# Mutating a minibinder against HmoA

The target is the heme-degrading monooxygenase HmoA from Actinomycetes.

Target sequence: MTVFVTVAAKVKPGSGPGFEEAFAKVSATVKGTPGHVSDRLLRDGSDADRFVLLGTWESEEKFRAWEDAPVHREMTVPFREFWAGPVERTIYHLAVDGADAPGAGR

Starting binder: DDKRRAFVAYFLSMLAREAGNRRLYRRYRREQDRALRAWEASGKPGSFSISSELREAIRRRIRREIRQ

Modelled complex:
């Protein structure tokens, strides 16, 4: 089942643009990995130093295989060095897709 | 370079895992770790990037190895 993975954290003050560049490089490297569907980096509208990495994977098993790989730590060092606090990672399973909801809109 | 070799081994391990081949998965996982340690010891720069052509060659390679 498709999963959505979020990684939420603050980055070091003023380092947002650098973090965005680092994320883009890592995202480009991960593209094409078996099970990987897409990546997005979201900037908090109220706090320029808070971000959410949003990944989409074909299954939790394939995401965990990537997360557990020996290269994972070294591939993610470039953006992890920007973090200035605790990191919260959560795996979500799609419960409702609003596009598929009956009677959406009037 | 050693970073590139580590990522190639990673890609092979993921393809082996997808095919359910635990022996090849473990083999390439160990190669991954070995290449990373070599890179760290060398102190040399490197890149995890691999070309589309190389990714396709890797897919062909793993298919042959699984059939054996």
């Amino acid at each position: 089942m498709t999963v959505f993975v979020t990684v939420a954290a603050k980055v070091k003050p003023g380092s947002g643009p650098g973090f965005e560049e680092a994320f883009a490089k890592v995202s480009a490297t991960v593209k094409g990995t078996p099970g990987h569907v897409s990546d997005r980096l979201l900037r908090d509208g109220s706090d320029a130093d808070r971000f959410v990495l949003l990944g989409t994977w074909e299954s939790e098993e394939k995401f965990r295989a990537w997360e557990d790989a020996p290269v994972h730590r070294e591939m993610t060092v470039p953006f992890r060095e920007f973090w200035a606090g605790p990191v919260e990672r959560t795996i979500y399973h799609l419960a409702v897709d609003g596009a598929d909801a009956p009677g959406a809109g009037r | 370079d050693d970073k590139r070799r580590a990522f190639v081994a990673y890609f092979l391990s993921m393809l082996a895992r997808e095919a359910g081949n635990r022996r090849l998965y473990r083999r390439y996982r160990r190669e991954q770790d070995r290449a990373l340690r070599a890179w760290e010891a060398s102190g040399k720069p490197g890149s995890f990037s691999i070309s589309s052509e190389l990714r396709e060659a890797i897919r062909r390679r793993i298919r042959r190895e699984i059939r054996q």

Every effect reported here is judged from a predicted complex, so structures and outcomes alike are computed, not measured.

## Step 1: Phe7→His and Tyr10→Ile

In the binder's first helix, Phe7 rests on the target's Thr29 and Met75, and Tyr10 on its Thr33, Trp66, Ala69 and Val71. Does predicted binding rise after Phe7→His and Tyr10→Ile?

Result: No, it falls sharply, and no reliable docking emerges. A more polar ring and a shorter side chain may cover this largely nonpolar surface poorly, though their effects can't be separated. The starting binder remains the parent sequence, the best so far and the base for further mutations.

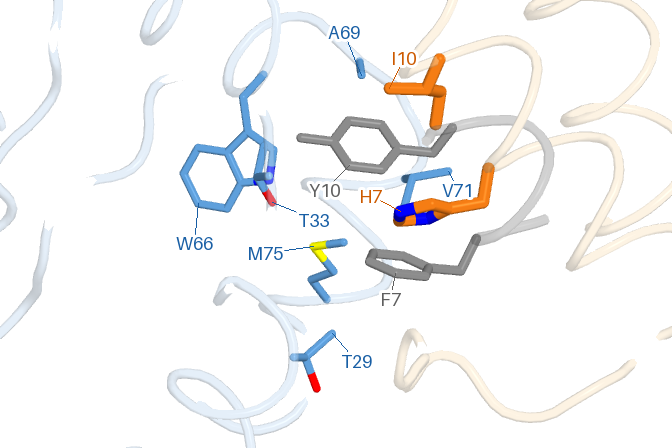
Phe7→His and Tyr10→Ile near Thr29, Trp66, Val71 and Met75, with old side chains gray, new ones orange and target residues blue. Here and below, any dashes link polar atoms that lie close in one sampled model; the text counts only contacts that most of the models share.

## Step 2: Phe7→Ile and Gln32→His

Gln32, in the binder's second helix, lies against the target's Pro70 and Val71 and hydrogen-bonds to the Val71 backbone. How does predicted affinity change with Gln32→His, plus Phe7→Ile beside Thr29 and Met75?

Result: It drops steeply, and the binder's placement becomes uncertain. Histidine can form hydrogen bonds, but its ring may miss the backbone that glutamine reaches. This pair alone can't assign the blame.

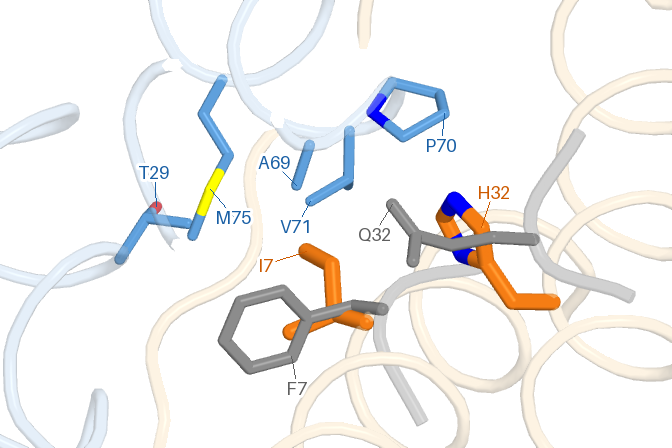
Phe7→Ile and Gln32→His with the target's Thr29, Pro70, Val71 and Met75.

## Step 3: Tyr10→Ser

The binder's Tyr10 spans the target's Thr33, Trp66, Ala69 and Val71. Would you expect Tyr10→Ser to push affinity up or down?

Result: Far down, in the prediction, with no trustworthy bound arrangement. Serine keeps a hydroxyl but gives up the ring, which suggests that tyrosine's reach and broad packing surface matter here.

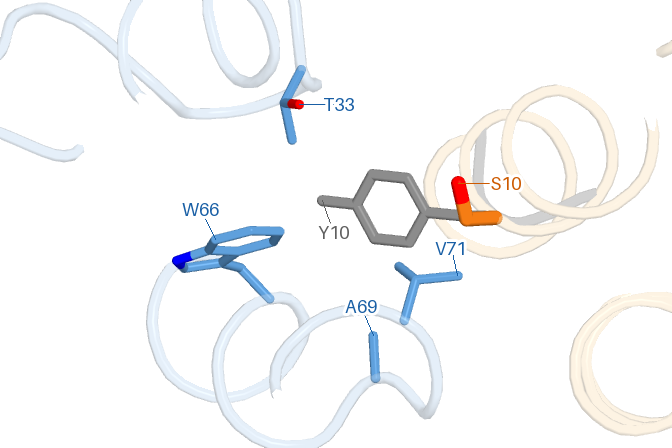
Tyr10→Ser, overlaid on the parent's pose, with the target's Thr33, Trp66, Ala69 and Val71.

## Step 4: Gln32→Val

If the binder carried Gln32→Val, replacing the side chain that touches the target's Pro70 and bonds to its Val71 backbone, would it beat the parent sequence?

Result: Probably not; it is predicted to fall far short and finds no convincing position on the target. Nonpolar valine might seem suited to these neighbors, but it is shorter and its side chain cannot hydrogen-bond. Glutamine's amide probably helps anchor the second helix.

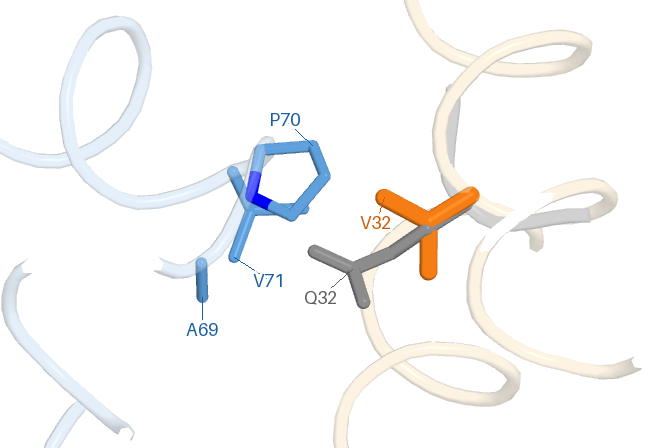
Gln32→Val, overlaid on the parent's pose, with the target's Ala69, Pro70 and Val71.

## Step 5: Phe7→Leu and Gln32→Met

Does modelled binding improve with Phe7→Leu, next to the target's Thr29 and Met75, and Gln32→Met, next to its Pro70 and Val71?

Result: No, it weakens greatly, and the docking is unreliable. Methionine roughly matches glutamine's length but lacks the amide. That fits a need for the hydrogen bond, although Leu7 could also contribute.

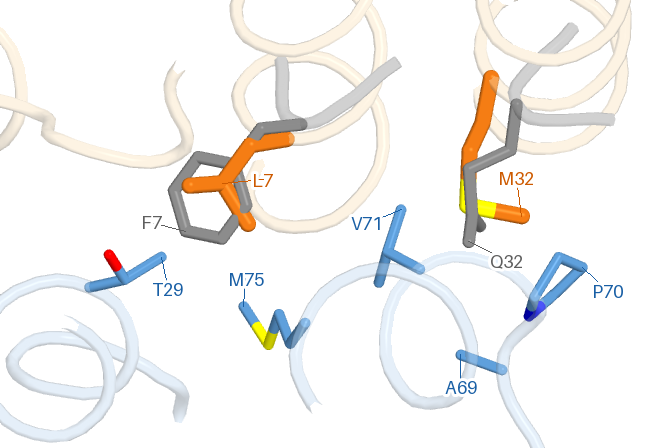
Phe7→Leu and Gln32→Met with the target's Thr29, Pro70, Val71 and Met75.

## Step 6: Ala6→Leu and Trp39→Arg

The binder's Ala6 only grazes the target's Val71, while Trp39, in the second helix, leans on its Glu74. What happens to predicted affinity with Ala6→Leu and Trp39→Arg?

Result: It falls a long way, leaving no dependable picture of the complex. Arginine could in principle pair with Glu74, but that may not replace tryptophan's broad ring. Alternatively, leucine may crowd position 6.

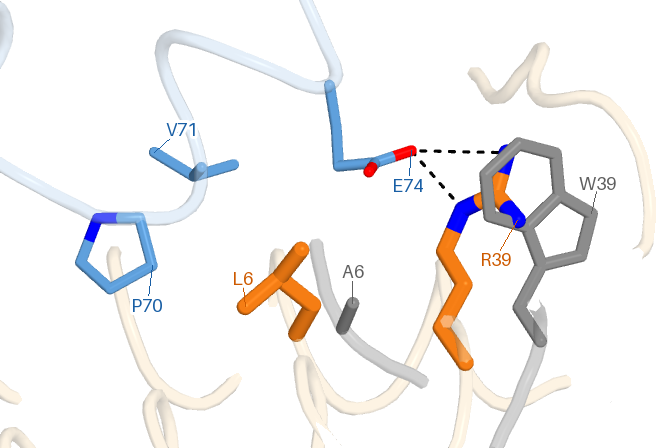
Ala6→Leu and Trp39→Arg with the target's Pro70, Val71 and Glu74.

## Step 7: Arg17→Ala and Arg29→Pro

The binder's Arg17 forms a salt bridge with the target's Glu61 and touches Ala65. Its Arg29 hydrogen-bonds to the target's Asp68 backbone and meets Pro70. Which way do Arg17→Ala and Arg29→Pro move affinity?

Result: Steeply down, according to the prediction, which no longer places the binder with confidence. Neither replacement can make arginine's polar contacts, and proline may also distort the second helix.

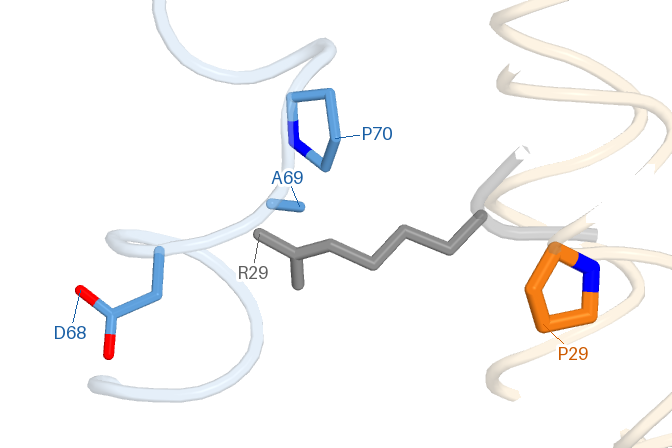
Arg29→Pro with the target's Asp68, Ala69 and Pro70.

## Step 8: Phe7→Ile

Would a binder with only Phe7→Ile, at the position touching the target's Thr29 and Met75, outdo the parent sequence?

Result: Probably not; the two are predicted to be about even, so the parent sequence stays. Ile7 makes no consistent target contact, but the binder's Tyr10 now reaches Met75 and its Arg55 bonds to the Ala28 backbone, perhaps compensating. The Phe7 ring appears dispensable, which points to Gln32→His as the main problem in step 2.

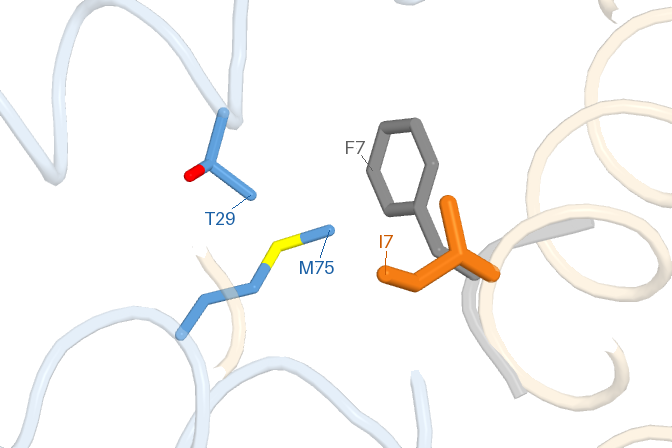
Phe7→Ile with the target's Thr29 and Met75.

## Step 9: Ala6→Pro and Phe11→Met

In the first helix, Ala6 brushes the target's Val71, and Phe11 covers Gly32 and Pro34 in a target loop. Does predicted binding rise after Ala6→Pro and Phe11→Met?

Result: No, it falls, and the bound position is uncertain. Proline may disturb the helix, or flexible methionine may cover the loop less well than a flat ring.

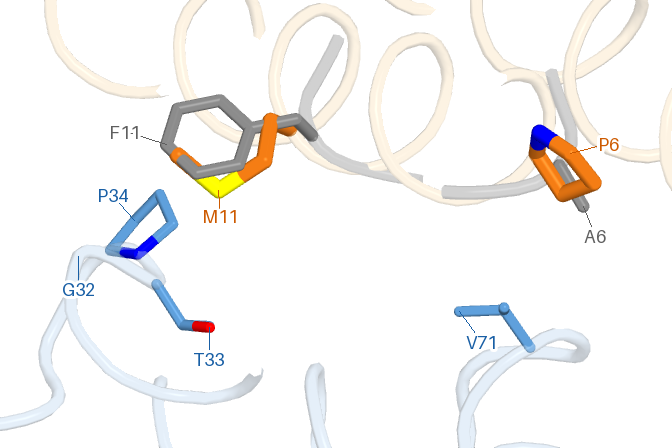
Ala6→Pro and Phe11→Met with the target's Gly32, Thr33, Pro34 and Val71.

## Step 10: Phe7→Trp and Gln32→Tyr

How does predicted affinity respond to Phe7→Trp and Gln32→Tyr, which put larger rings where the binder meets the target's Thr29 and Met75, and its Pro70 and Val71?

Result: It declines sharply, with no credible docking. Either ring could be too bulky, and tyrosine is unlikely to reproduce glutamine's backbone bond. All the Gln32 variants so far fare badly, though only valine is tested alone.

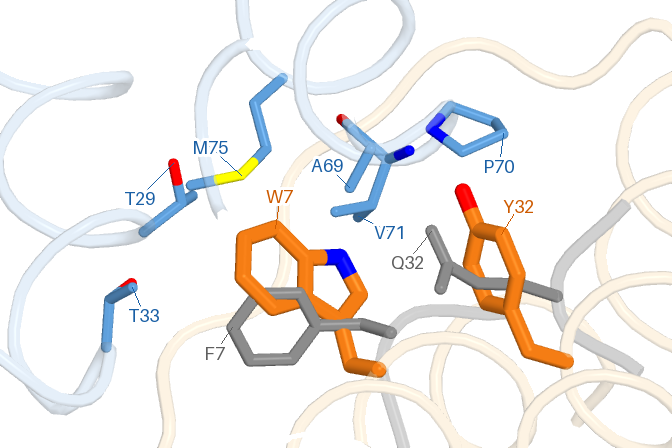
Phe7→Trp and Gln32→Tyr with the target's Thr29, Pro70, Val71 and Met75.

## Step 11: Leu15→Trp and Glu18→Asp

In the binder's first helix, Leu15 touches the target's Pro34, and Glu18 forms a salt bridge with its Lys62. Do you expect Leu15→Trp and Glu18→Asp to send affinity up or down?

Result: Up, in the prediction, and this variant becomes the parent sequence. Trp15 lies against Pro34, while the shorter Asp18 keeps the salt bridge and also touches that proline. Aromatic rings often stack well on proline, a plausible reason for the gain, but neither mutation can take sole credit.

Elsewhere, the binder's Lys44 pairs with Glu74, Tyr10 reaches Met75 and Arg55 bonds to the Ala28 backbone. Its Phe48 lets go of Val71 and Glu74, and Phe11 leaves Pro34.

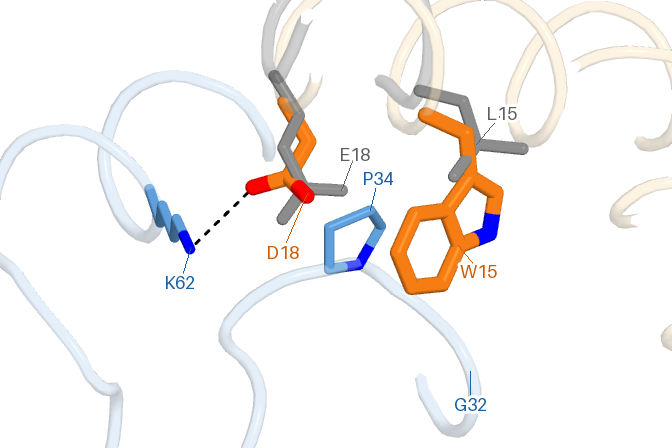
Leu15→Trp and Glu18→Asp with the target's Gly32, Pro34 and Lys62.

## Step 12: Asp33→Glu

Asp33, in the binder's second helix, scarcely reaches the target's Pro70. Would an Asp33→Glu variant bind better than the new parent sequence?

Result: Most likely, yes; predicted binding improves, and Glu33 is carried forward with Trp15 and Asp18. The charge is unchanged, but the extra methylene appears to let the side chain settle against Pro70. Glutamate also suits helices better than aspartate. The binder's Met14 now touches Trp66, and Phe48 regains Val71 and Glu74.

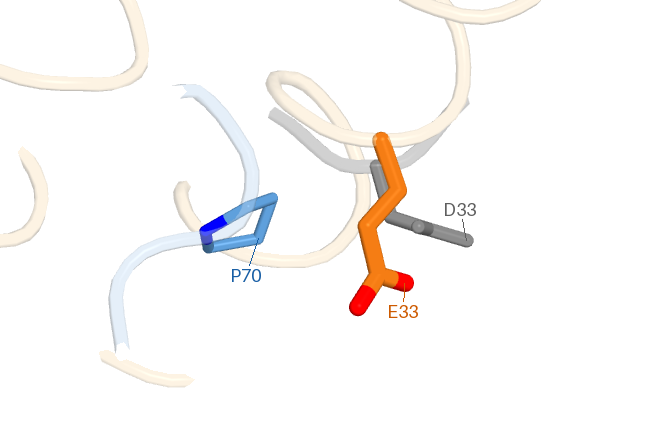
Asp33→Glu with the target's Pro70.

## Step 13: Leu36→Phe

One helical turn along, the binder's Leu36 nestles against the target's Pro70, Val71 and Glu74. Does Leu36→Phe strengthen modelled binding?

Result: No, it weakens it greatly. Phe36 touches the same residues, and the binder's Glu40 even gains a salt bridge with the target's Arg73. However, Phe48 loses Val71, and Trp15 loses a hydrogen bond to the Gly32 backbone that it makes in the parent sequence. The larger ring may shift the binder, but the contacts don't fully explain so large a drop.

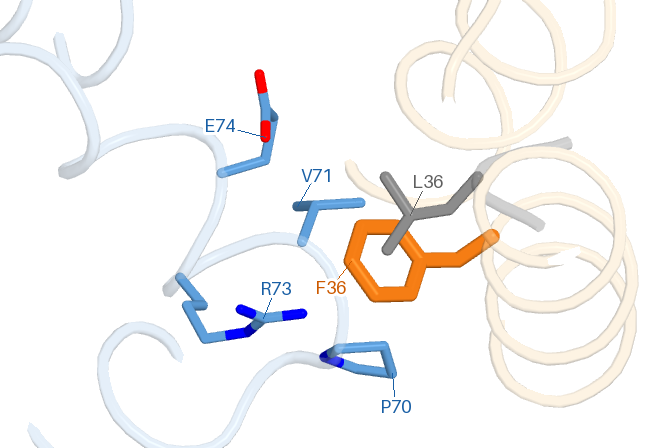
Leu36→Phe with the target's Pro70, Val71, Arg73 and Glu74.

## Step 14: Trp15→Ala

The binder's Trp15 rests on the target's Pro34 and hydrogen-bonds to its Gly32 backbone. What does Trp15→Ala do to predicted affinity?

Result: It falls steeply. Ala15 makes only glancing contact with Pro34 and the bond is gone, while the binder's Met14 loses Trp66 and Leu36 loses Glu74. The indole seems valuable both as a packing surface and as a hydrogen-bond donor, although this doesn't reveal its share of the gain in step 11.

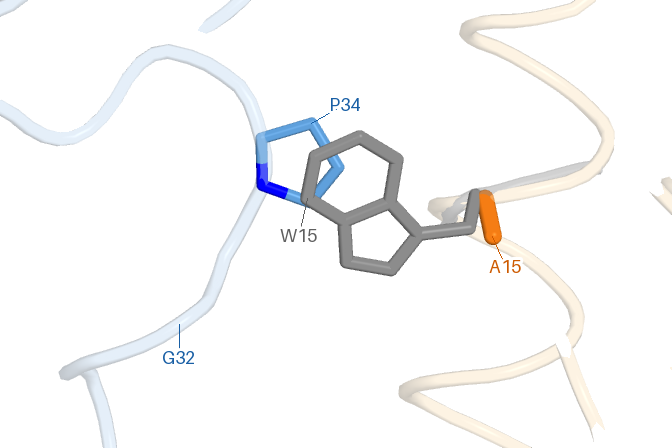
Trp15→Ala with the target's Gly32 and Pro34.

## Step 15: Arg55→Val

From the binder's third helix, Arg55 hydrogen-bonds to the backbone of the target's Ala28 and Lys31. Would Arg55→Val nudge affinity up or down?

Result: Down, the prediction says. Val55 touches Gly32 but cannot make those bonds, and packing thins at the binder's Met14, Leu36 and Phe48. Arginine's long, positive side chain probably suits the backbone carbonyls exposed where this target helix ends.

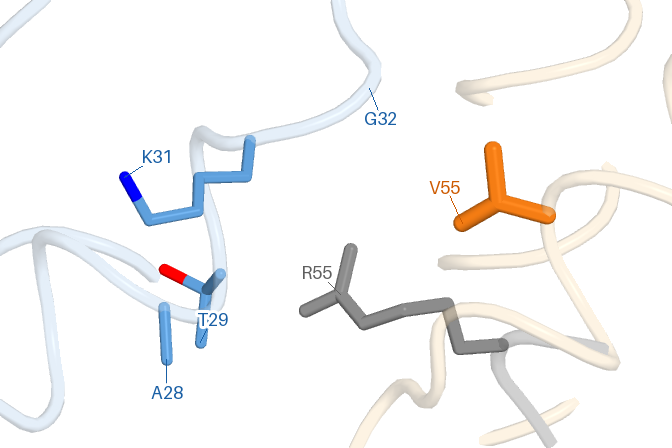
Arg55→Val with the target's Ala28, Thr29, Lys31 and Gly32.

## Step 16: Arg17→Leu and Trp39→Thr

The binder's Arg17 pairs with the target's Glu61 and touches Ala65, and Trp39 lies on Glu74. With Arg17→Leu and Trp39→Thr, would the variant beat the parent sequence?

Result: Probably not; it is predicted to fall short. Leu17 still touches Glu61 but offers no opposite charge, Thr39 has no lasting target contact, and Trp15 loses its backbone bond. Losing the salt bridge, the ring or both could account for the decline.

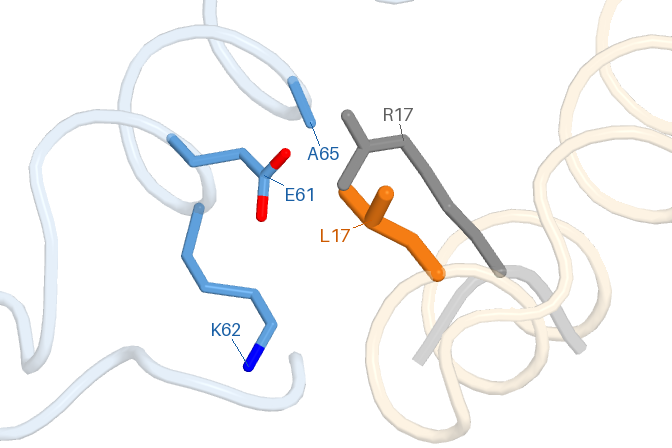
Arg17→Leu with the target's Glu61, Lys62 and Ala65.

## Step 17: Met14→Val

Met14, in the binder's first helix, fits among the target's Pro34, Ala65 and Trp66. Does predicted binding rise with Met14→Val?

Result: No, it drops sharply, and no reliable complex emerges. Valine is also hydrophobic, but its short, branched side chain probably cannot span the gap between the target's loop and helix.

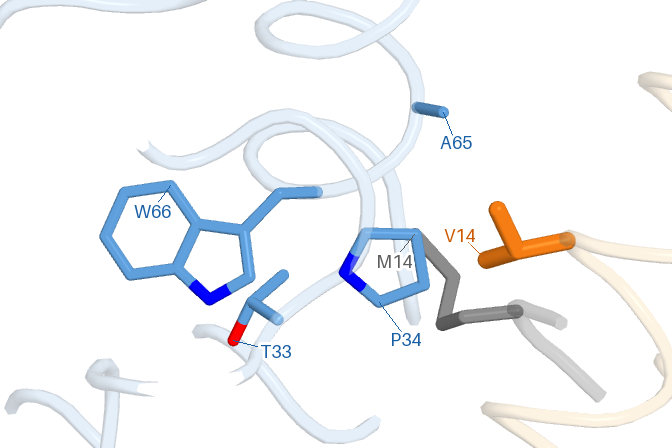
Met14→Val with the target's Thr33, Pro34, Ala65 and Trp66.

## What HmoA wants from a binder

The best design, from step 12, carries Leu15→Trp, Glu18→Asp and Asp33→Glu. It is predicted to bind far better than the starting binder, and its interface is modelled with confidence.

Final binder: DDKRRAFVAYFLSMWARDAGNRRLYRRYRREQERALRAWEASGKPGSFSISSELREAIRRRIRREIRQ

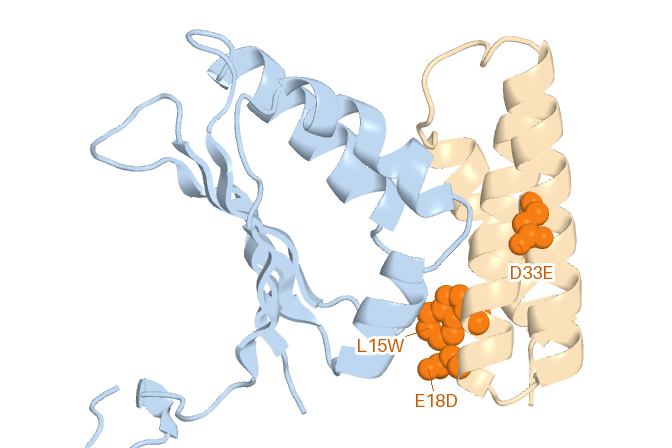
The final complex, with the target pale blue, the binder pale orange and side chains that differ from the start as orange spheres.

On the binder's first helix, the predictions favor large side chains with reach: aromatic Tyr10 against the target's Trp66 and Val71, flexible Met14 between Pro34 and Trp66, and Trp15 on the Gly32–Pro34 loop. Position 7 is more forgiving and tolerates isoleucine.

Around the target's Pro70 and Val71, they favor a precise fit: glutamine at binder position 32 for its backbone hydrogen bond, glutamate over aspartate at 33, and leucine over phenylalanine at 36. Arg55 adds backbone bonds from the third helix. The best design also keeps salt bridges from Arg17 to the target's Glu61 and from Asp18 to its Lys62, along with contacts from Phe11, Arg29 and Trp39, but these positions are only tested in pairs.

The predictions argue against shrinking positions 10, 14 or 15, adding bulk at 36, or trading the hydrogen-bonding side chains at 32 and 55 for nonpolar ones. Proline in the binder's helices also looks risky, though it is never tested alone.